A surface of beta strands and loops poses a mixed chemical problem: a binder has to cover its exposed hydrophobic side chains without stranding the charged and polar groups beside them. The site here, on a cadherin-like domain-containing protein from Alphaproteobacteria, sets tryptophan, valine, isoleucine and leucine alongside an arginine and two aspartates.

Target sequence: DGPAVSGPVTLPGGTEDKSVQITAAQLIEHATDIDTGDQLSVAGLTASHGTISGDAANGFTFTPDANYNGPVQLSYAVTDGHGGTVAQTASLTLVPTGDAASVSGQDTGTVTEDRISGMQWLRVGGHLDVIDPDAGEDRFIGNTHYQPAYPTSLGGNTSLVIGPTGDWIYLGDNTDPRIQALGDGDTLTDTVTVRTVDGTTHQIQITIHGTNDAPVLSAATASA

Starting minibinder: SNQKYLNKFLKVLDETLGLKDYPKIFEYIDEFLEVMEEVAKIKSQKEKDKVVDDFLEEIKKENQ

Predicted complex (target, then binder):
């Protein structure tokens, strides 16, 4: 009559020193109750190597013990609301901070200023991946203008916009005197540190190349 | 100033789309860059401001 389970649950992983959000739906994934078709719920959720807060209705938060990485075991009961219970376990793995920050992809870009075409903005884009053992549960904290601020190291006349899925666009004001002063072979480096929702940071580095808009040592000047 | 226009544009995106629908935000960024190329050809500051403000108003209307 009570609920049944088909095996332990494997939860999305996390990172050392970062809390992990866990839903009741995740915890009952391998649970069924044919007798009622009722709402299954979670009771008595505890975890190794950290603490649990929240509840089944609002979701749970696992807060790891400081500086712990490695396996985490969760123990709970699945209930049917009619006195039926079954013991269940779940697991997740915390990866080390900094070593297991699972941001990869296009974290550099290159633009070249152009004094001739009348171009107002330098633009380059790219994509970053958040790689999490739990397959896509982590995302970036996206921005537009106000929050979070992702200041560029050059400041002021440059900007970066990143969305939660990791697509980003860098904009450099081509009329910026610092950019316009670049000659052939000169560069400026602009950096932006972006952040995932779990607090992992990653730097995007943009190289701005200068040009020489004067005629080069070309036949046009020398041959006359 | 280009920074003035970028700041106004990004503020409008935040007020209309918020931190949602980033594919559409990125499409508007590309449209903004096209508008700025048009603005660069305009001599009157008043006309530049109007072109940008009209574009921003269109974004607001499209996302009501």
């Amino acid at each position: 009559d009570g609920p049944a389970v088909s095996g332990p649950v494997t939860l999305p992983g996390g990172t050392e020193d970062k809390s992990v959000q866990i839903t009741a739906a995740q915890l009952i994934e391998h649970a069924t109750d044919i007798d009622t078709g009722d709402q299954l719920s979670v009771a008595g959720l505890t975890a190794s190597h950290g603490t649990i807060s929240g509840d089944a209705a609002n979701g749970f938060t696992f807060t790891p013990d400081a500086n712990y990485n490695g396996p985490v075991q969760l123990s709970y009961a699945v209930t049917d609301g009619h006195g039926g219970t079954v013991a269940q376990t779940a697991s997740l793995t915390l990866v080390p901070t900094g070593d297991a920050a699972s941001v990869s992809g296009q974290d550099t870009g290159t633009v070249t200023e152009d004094r001739i075409s009348g171009m107002q903005w330098l633009r380059v884009g790219g994509h970053l991946d958040v790689i999490d053992p739990d397959a896509g549960e982590d995302r970036f904290i996206g921005n537009t203008h106000y929050q979070p601020a992702y200041p560029t190291s050059l400041g002021g006349n440059t900007s970066l916009v990143i969305g939660p899925t990791g697509d980003w666009i860098y904009l450099g004001d081509n009329t910026d005197p610092r950019i316009q002063a670049l000659g052939d072979g000169d560069t400026l480096t602009d950096t932006v540190t972006v952040r995932t929702v779990d607090g992992t940071t990653h730097q995007i580095q943009i190289t701005i190349h200068g040009t020489n808009d004067a005629p080069v040592l070309s036949a046009a000047t020398a041959s006359a | 100033s280009n920074q003035k226009y970028l700041n106004k544009f990004l503020k409008v995106l935040d007020e209309t789309l918020g931190l949602k629908d980033y594919p559409k935000i990125f499409e508007y960024i590309d449209e903004f860059l096209e508008v700025m190329e048009e603005v660069a050809k305009i001599k009157s500051q008043k006309e530049k401001d109007k072109v940008v403000d009209d574009f921003l108003e269109e974004i607001k209307k499209e996302n009501q």

The binder has 64 residues, so every residue numbered above 100 belongs to the target. Its second helix lies across the target's Trp121, Val161, Ile169 and Leu171, while its first reaches Trp121 and the surrounding loops.

All structures and binding effects described here are inferred by computation, and none has been measured. Each mutant is made from the reference, the best design so far, and compared with it. The first reference is the starting design.

## Mutant 1

What does p.Gln3Ile + p.Leu6Ile + p.Tyr22Phe do to binding?

Prediction: The combination is expected to hurt badly. In the reference, Gln3 and Tyr22 hydrogen-bond to the target backbone at Gly156 and Asn143, respectively, and Leu6 rests on Trp121. The replacements remove two polar groups, but the mutant cannot be placed reliably, so no single cause stands out.

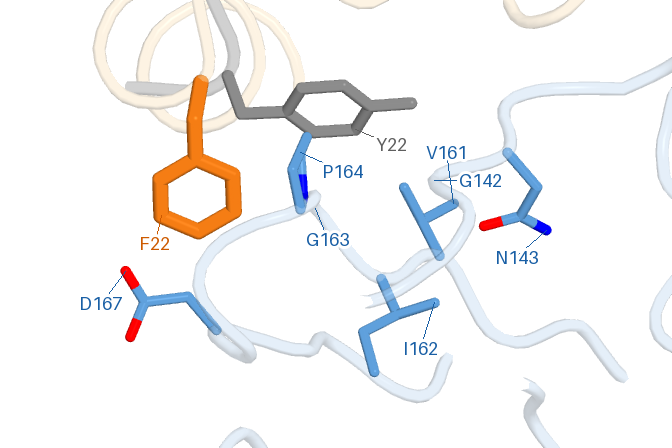
Binder p.Tyr22Phe overlaid on the reference pose, with the old side chain gray, the new one orange and target residues, including Asn143, Val161 and Pro164, blue. In every panel, a dashed line is a polar contact in that particular model; the discussion ignores those that don't recur across predictions.

## Mutant 2

How does p.Leu19Arg + p.Phe26His + p.Phe32Trp fare?

Prediction: It is predicted to be roughly neutral, and the reference stays. The binder adopts a different pose. Loop residue 19 leaves Asn143 and Thr144 for Ser117 and Gly118, residue 26 trades Val161, Asp167 and Ile169 for Trp121 and His145, and Trp32 grazes Ile169. That says little about what the original pose tolerates.

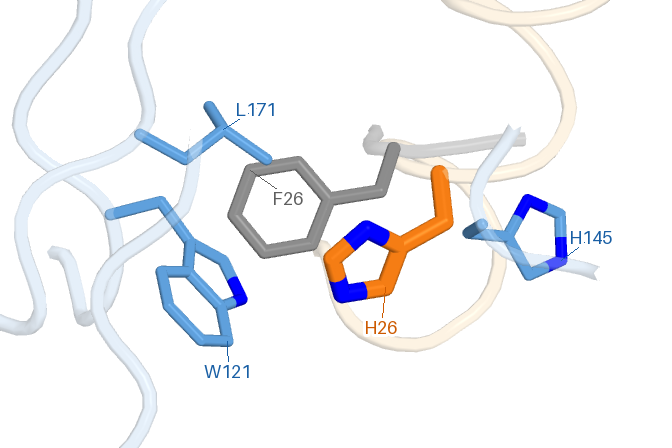
Binder p.Phe26His near target Trp121, His145 and Leu171, with the reference overlaid on the new pose.

## Mutant 3

Does p.Leu10Ala + p.Asp14Phe + p.Tyr22Trp help or hurt?

Prediction: Predicted affinity falls sharply. The pose shifts, and helix 1 loses Leu10's contact with His145 and hydrogen bonds from Asn2, Gln3 and Asp14. Trp22 lies against Asp167, away from the tyrosine's place by Gly142 and Pro164, which may not accommodate a larger ring.

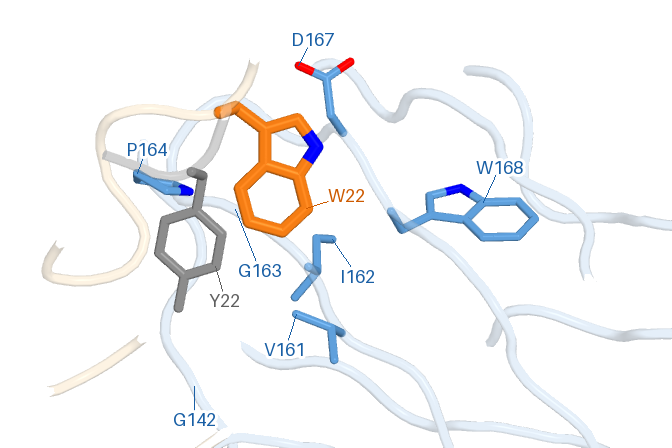
Binder p.Tyr22Trp with target Gly142, Pro164, Asp167 and their neighbors.

## Mutant 4

What follows from p.Leu10Ala + p.Leu19Trp + p.Tyr22Pro?

Prediction: This is expected to be a much weaker binder. No dependable pose emerges. Alanine offers His145 less surface, tryptophan adds bulk beside Asn143 and Thr144, and proline removes an aromatic ring from helix 2. Any of these could contribute.

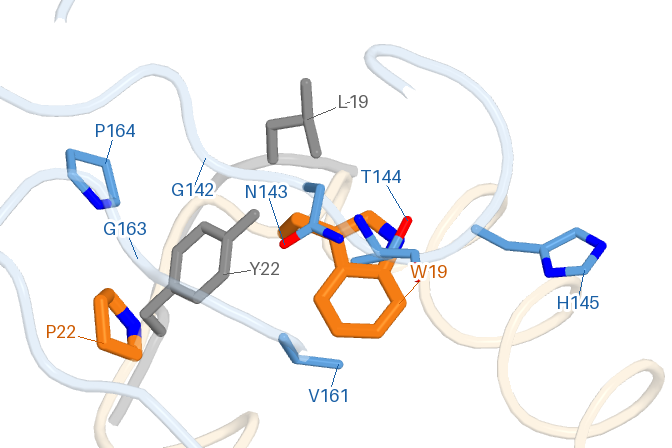
Binder p.Leu19Trp + p.Tyr22Pro overlaid on the reference pose near target Asn143, Thr144 and Pro164.

## Mutant 5

How does p.Asn2His + p.Phe26Tyr + p.Met36Asn compare?

Prediction: The set is computed to be strongly unfavorable. Originally, Asn2 hydrogen-bonds to Gln120 and Asp173, Phe26 covers Val161 and Ile169, and Met36 meets Gln120 and Trp121. Burying a new hydroxyl at 26 could be costly, but the mutant's placement is too uncertain to tell.

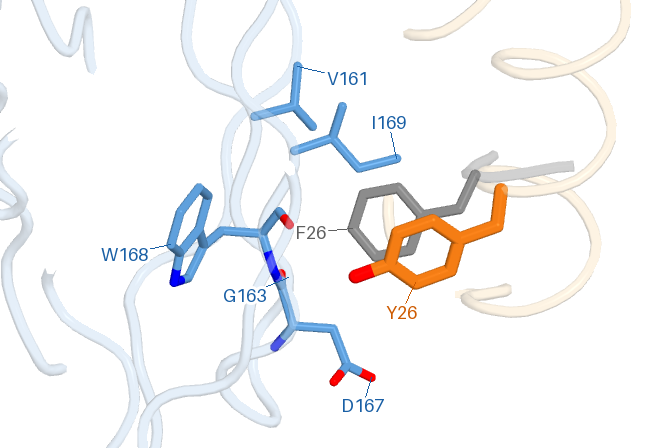
Binder p.Phe26Tyr overlaid on the reference pose near target Val161, Asp167 and Ile169.

## Mutant 6

What happens when p.Asn2Arg + p.Lys11Asp + p.Tyr22Lys rearranges the charges?

Prediction: The change is predicted to be highly deleterious. The binder settles differently, with Arg2 pairing with Asp167 and touching His127. Residue 11 loses Tyr146, and Lys22 only brushes Asn157. The new salt bridge apparently cannot repay the lost packing.

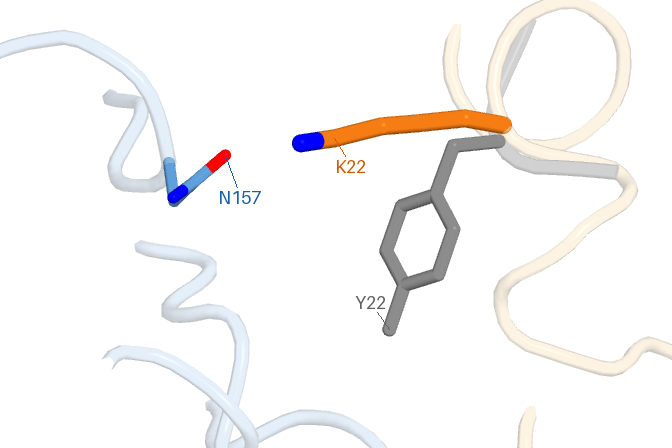
Binder p.Tyr22Lys near target Asn157, with the reference overlaid on the new pose.

## Mutant 7

What is the effect of p.Asp30Asn alone?

Prediction: It is expected to hurt greatly. Asp30, on helix 2, forms a salt bridge with Arg123. Asparagine is similar in size and still hydrogen-bonds to that arginine, suggesting that the charge matters. Asn2 also loses its hold on Asp173, and Gln3 its bond to Gly156.

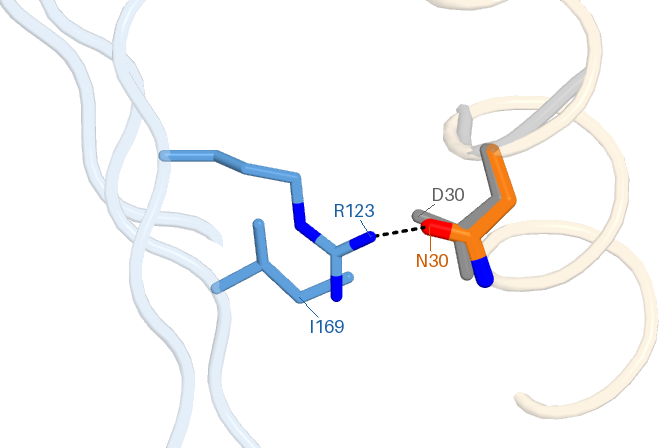
Binder p.Asp30Asn near target Arg123 and Ile169, with the reference overlaid on the new pose.

## Mutant 8

Where does p.Asn2Tyr + p.Gln3Asn + p.Met36Leu lead?

Prediction: Predicted affinity falls steeply. With no trustworthy pose, the new contacts are unknown. Tyrosine may be too large for Asn2's polar niche between Gln120 and Asp173, though its effect cannot be separated from the other replacements.

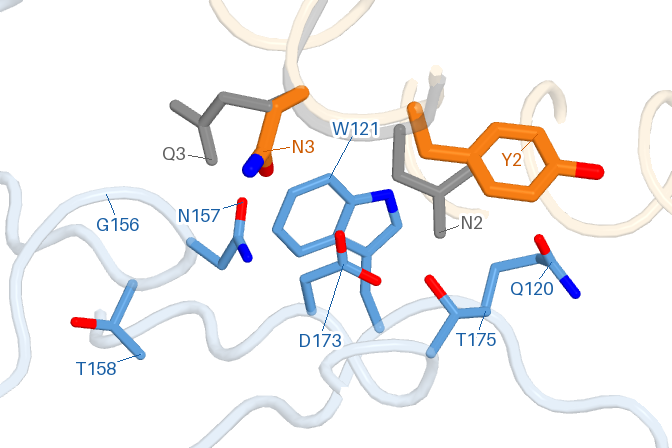
Binder p.Asn2Tyr + p.Gln3Asn overlaid on the reference pose near target Gln120, Gly156 and Asp173.

## Mutant 9

How does the site receive p.Gln3Arg + p.Leu10Trp + p.Tyr22Leu?

Prediction: The trio is computed to be very unfavorable. Its binding geometry is unresolved. Leucine cannot reproduce Tyr22's side-chain hydrogen bond to Asn143, and tryptophan might crowd His145, where Leu10 sits in the reference.

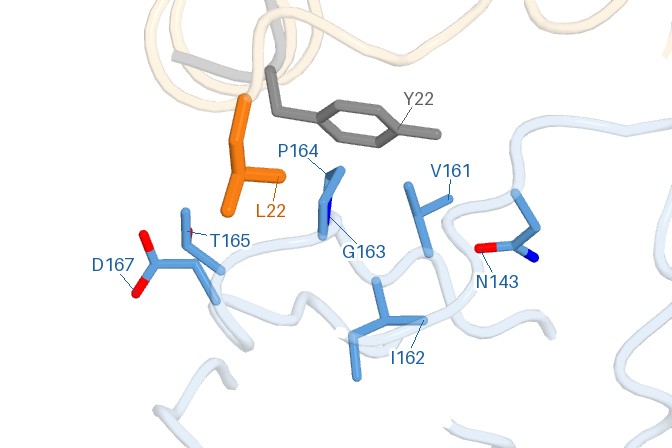
Binder p.Tyr22Leu overlaid on the reference pose near target Asn143, Val161 and Pro164.

## Mutant 10

What does p.Asp30Pro do in helix 2?

Prediction: A far weaker binder is expected. No convincing complex forms in the model. Like asparagine, proline removes the charge that pairs with Arg123. It also lacks a backbone NH and may distort the helix.

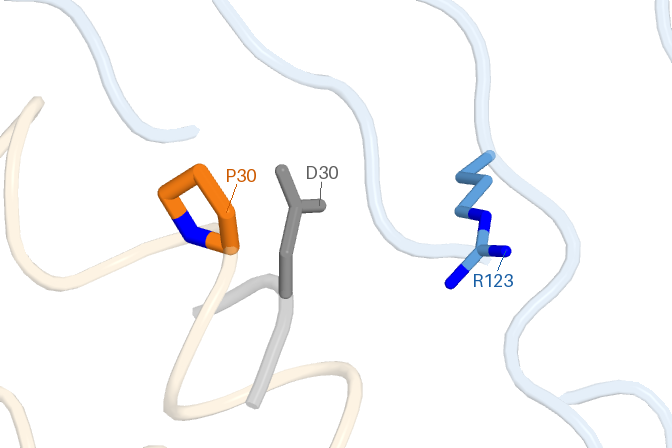
Binder p.Asp30Pro beside target Arg123.

## Mutant 11

What comes of the larger side chain in p.Ile29Tyr?

Prediction: It is predicted to be severely deleterious. Ile29 projects from helix 2 onto Val161, Ile169 and Leu171. The mutant has no clear pose, but a long ring with a polar tip plausibly fits this aliphatic patch poorly.

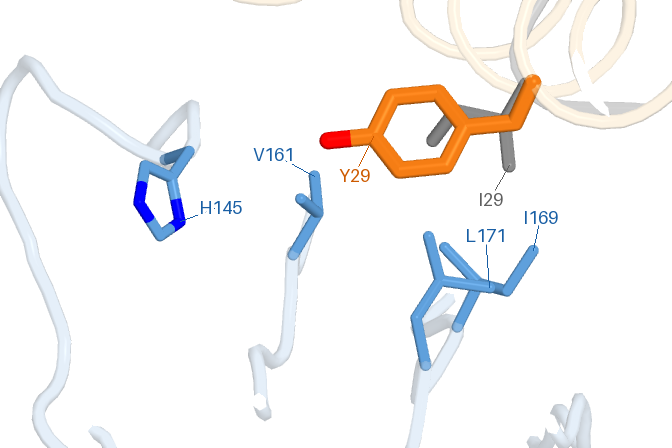
Binder p.Ile29Tyr with target His145, Val161, Ile169 and Leu171.

## Mutant 12

Does p.Ile25Asp make a difference?

Prediction: Predicted affinity falls a long way. Ile25 only skims Thr144, and aspartate makes no lasting target contact, so direct interactions explain little. The pose shifts and Asn2 loses bonds to Asp173 and the Gln120 backbone, perhaps because the new charge disturbs the binder's own packing.

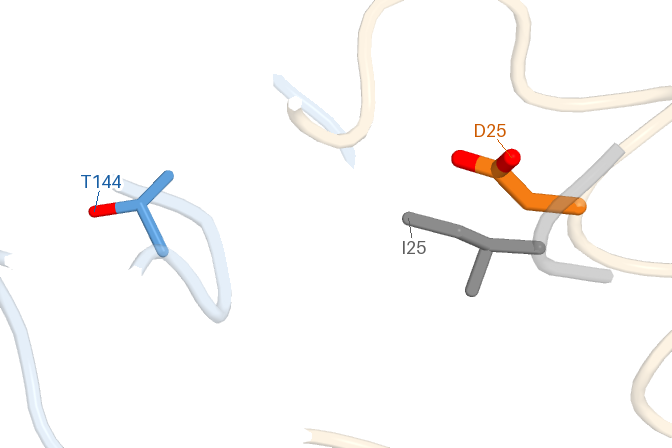
Binder p.Ile25Asp beside target Thr144.

## Mutant 13

What about p.Gln3Ile + p.Met36Tyr + p.Ala40Ser?

Prediction: Together they are expected to hurt substantially. Isoleucine cannot make Gln3's hydrogen bond, and the other two replacements alter the stretch of helix 2 facing Gln120. Without a reliable pose, the cause remains open.

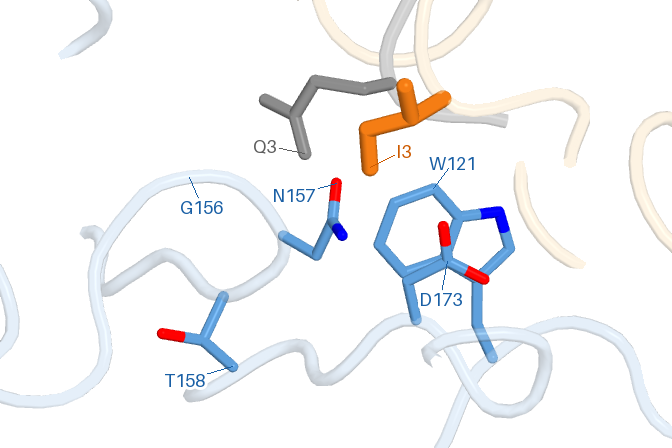
Binder p.Gln3Ile overlaid on the reference pose near target Trp121, Gly156 and Asn157.

## Mutant 14

What comes of the smaller side chain in p.Leu33Val?

Prediction: It is computed to be favorable, and this mutant becomes the reference. Leu33, on helix 2, presses against Trp121, Arg123 and Leu171, whereas valine touches them lightly. Gln3's bond to Gly156 also disappears. The contacts do not explain the gain, although a shorter side chain might relieve crowding.

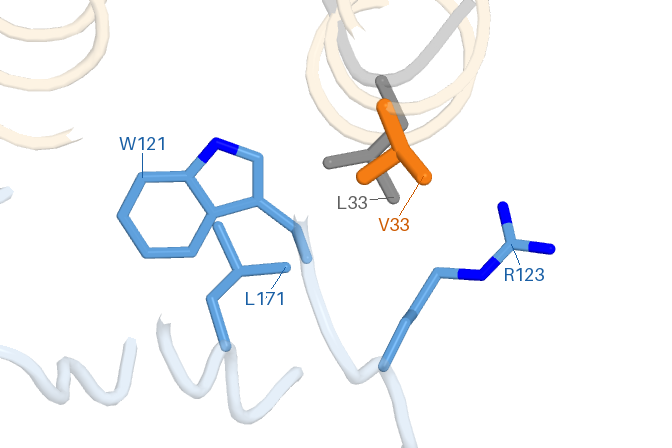
Binder p.Leu33Val with target Trp121, Arg123 and Leu171.

## Mutant 15

With Val33 in place, how does p.Tyr22Lys fare?

Prediction: The mutant is expected to be a much weaker binder. It cannot be positioned with confidence. Tyr22 lies against Gly142, Asn143 and Ile162 through Pro164, and bonds to the Asn143 backbone. A flexible, charged chain is probably a poor substitute for a flat ring on this glycine-rich surface.

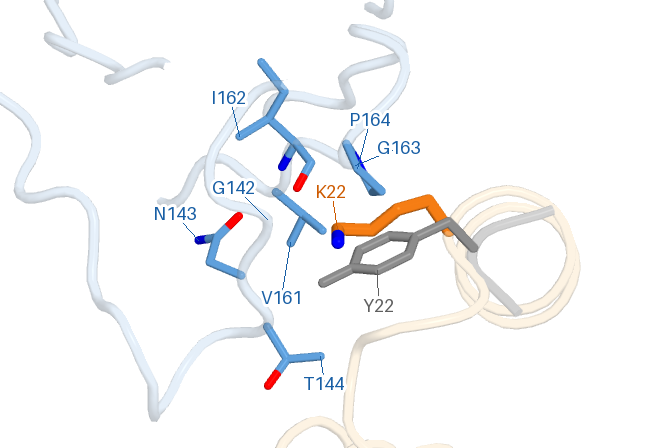
Binder p.Tyr22Lys overlaid on the reference pose near target Gly142, Asn143 and Pro164.

## Mutant 16

What does p.Leu10Phe + p.Pro23Asp + p.Met36Gln do?

Prediction: Predicted affinity rises, and all three replacements join Val33 in the new reference. Phe10 keeps the His145 contact and also reaches Val161. Asp23, like the proline, has no steady target partner, and Gln36 stays against Gln120 and Trp121.

Along helix 1, Asn2 swaps a hydrogen bond to Gln120 for one to Thr175, Leu6 meets Asn157, and Asn7 bonds to Tyr146. The added hydrophobic coverage by Phe10 is a plausible contributor, but no mutant isolates it.

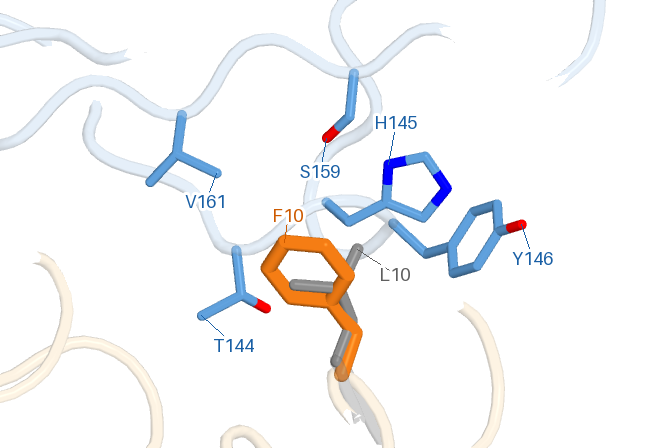
Binder p.Leu10Phe with target His145, Tyr146, Val161 and their neighbors.

## Mutant 17

How does p.Asn2Arg behave on its own?

Prediction: It is predicted to be deleterious and is not kept. Arginine forms a salt bridge with Asp173 and hydrogen-bonds to Gln120 and Thr175, but gives up asparagine's contacts with Trp121 and the Gln120 backbone. Val33 also leaves Trp121, while Leu19 gains Pro148. The compact amide seems the better fit.

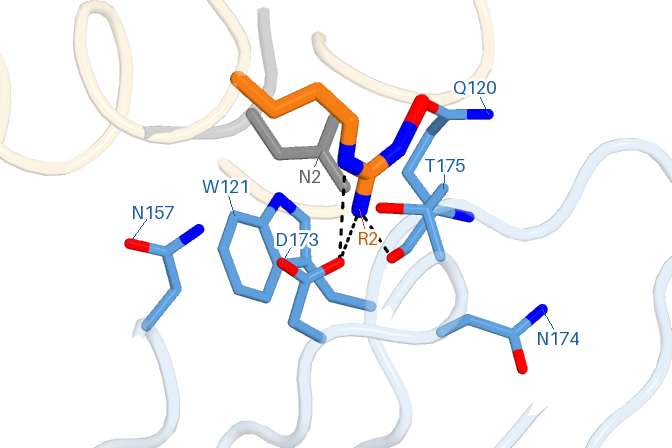
Binder p.Asn2Arg near target Gln120, Trp121, Asp173 and Thr175.

## Mutant 18

What does shortening an acid with p.Glu37Asp change?

Prediction: The effect is predicted to be about neutral, so Glu37 stays. On helix 2, glutamate lightly touches the loop from Gly118 to Gln120. Aspartate gains a hydrogen bond to the Gln120 backbone, while Asn2 loses its own bond there and its packing against Asp173. These changes may cancel.

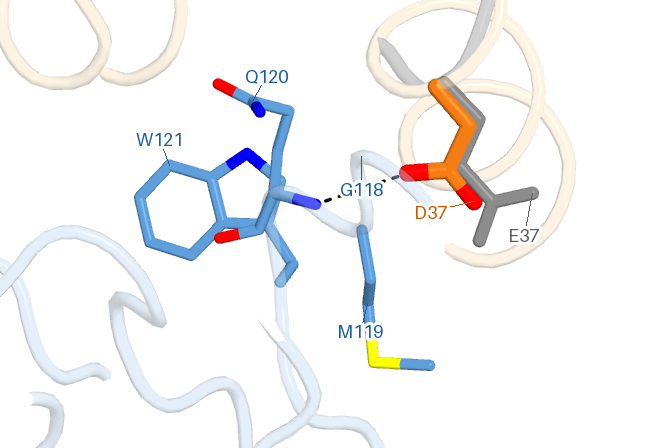
Binder p.Glu37Asp with target Gly118, Met119, Gln120 and Trp121.

## What the target wants

The best design overall is mutant 16, which carries p.Leu10Phe + p.Pro23Asp + p.Leu33Val + p.Met36Gln. Its interface is modelled with confidence, and it is expected to be a much stronger binder than the starting design.

Final sequence: SNQKYLNKFFKVLDETLGLKDYDKIFEYIDEFVEVQEEVAKIKSQKEKDKVVDDFLEEIKKENQ

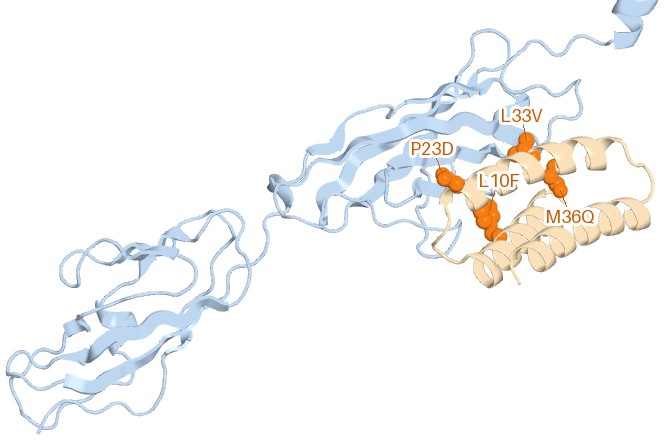
The final complex, with the target pale blue, the binder pale orange and the side chains that differ from the start as orange spheres.

The predictions favor an interface built around the binder's helix 2. Single replacements give the clearest support to Tyr22 against the Asn143 and Pro164 loops, aliphatic Ile29 on Val161, Ile169 and Leu171, and negatively charged Asp30 opposite Arg123. They also favor valine over leucine at 33, and isoleucine over aspartate at 25. Phe26 extends the hydrophobic cover, though it is never tested alone.

On helix 1, the predictions favor compact, polar Asn2 among Gln120, Trp121 and Asp173. Phe10 is favored as part of a set with Asp23 and Gln36.

The changes to avoid, by these predictions, are giving up tyrosine at 22, removing the charge at 30, putting a bulky polar ring at 29 or an acid at 25, and trading Asn2 for arginine, even though that adds a salt bridge.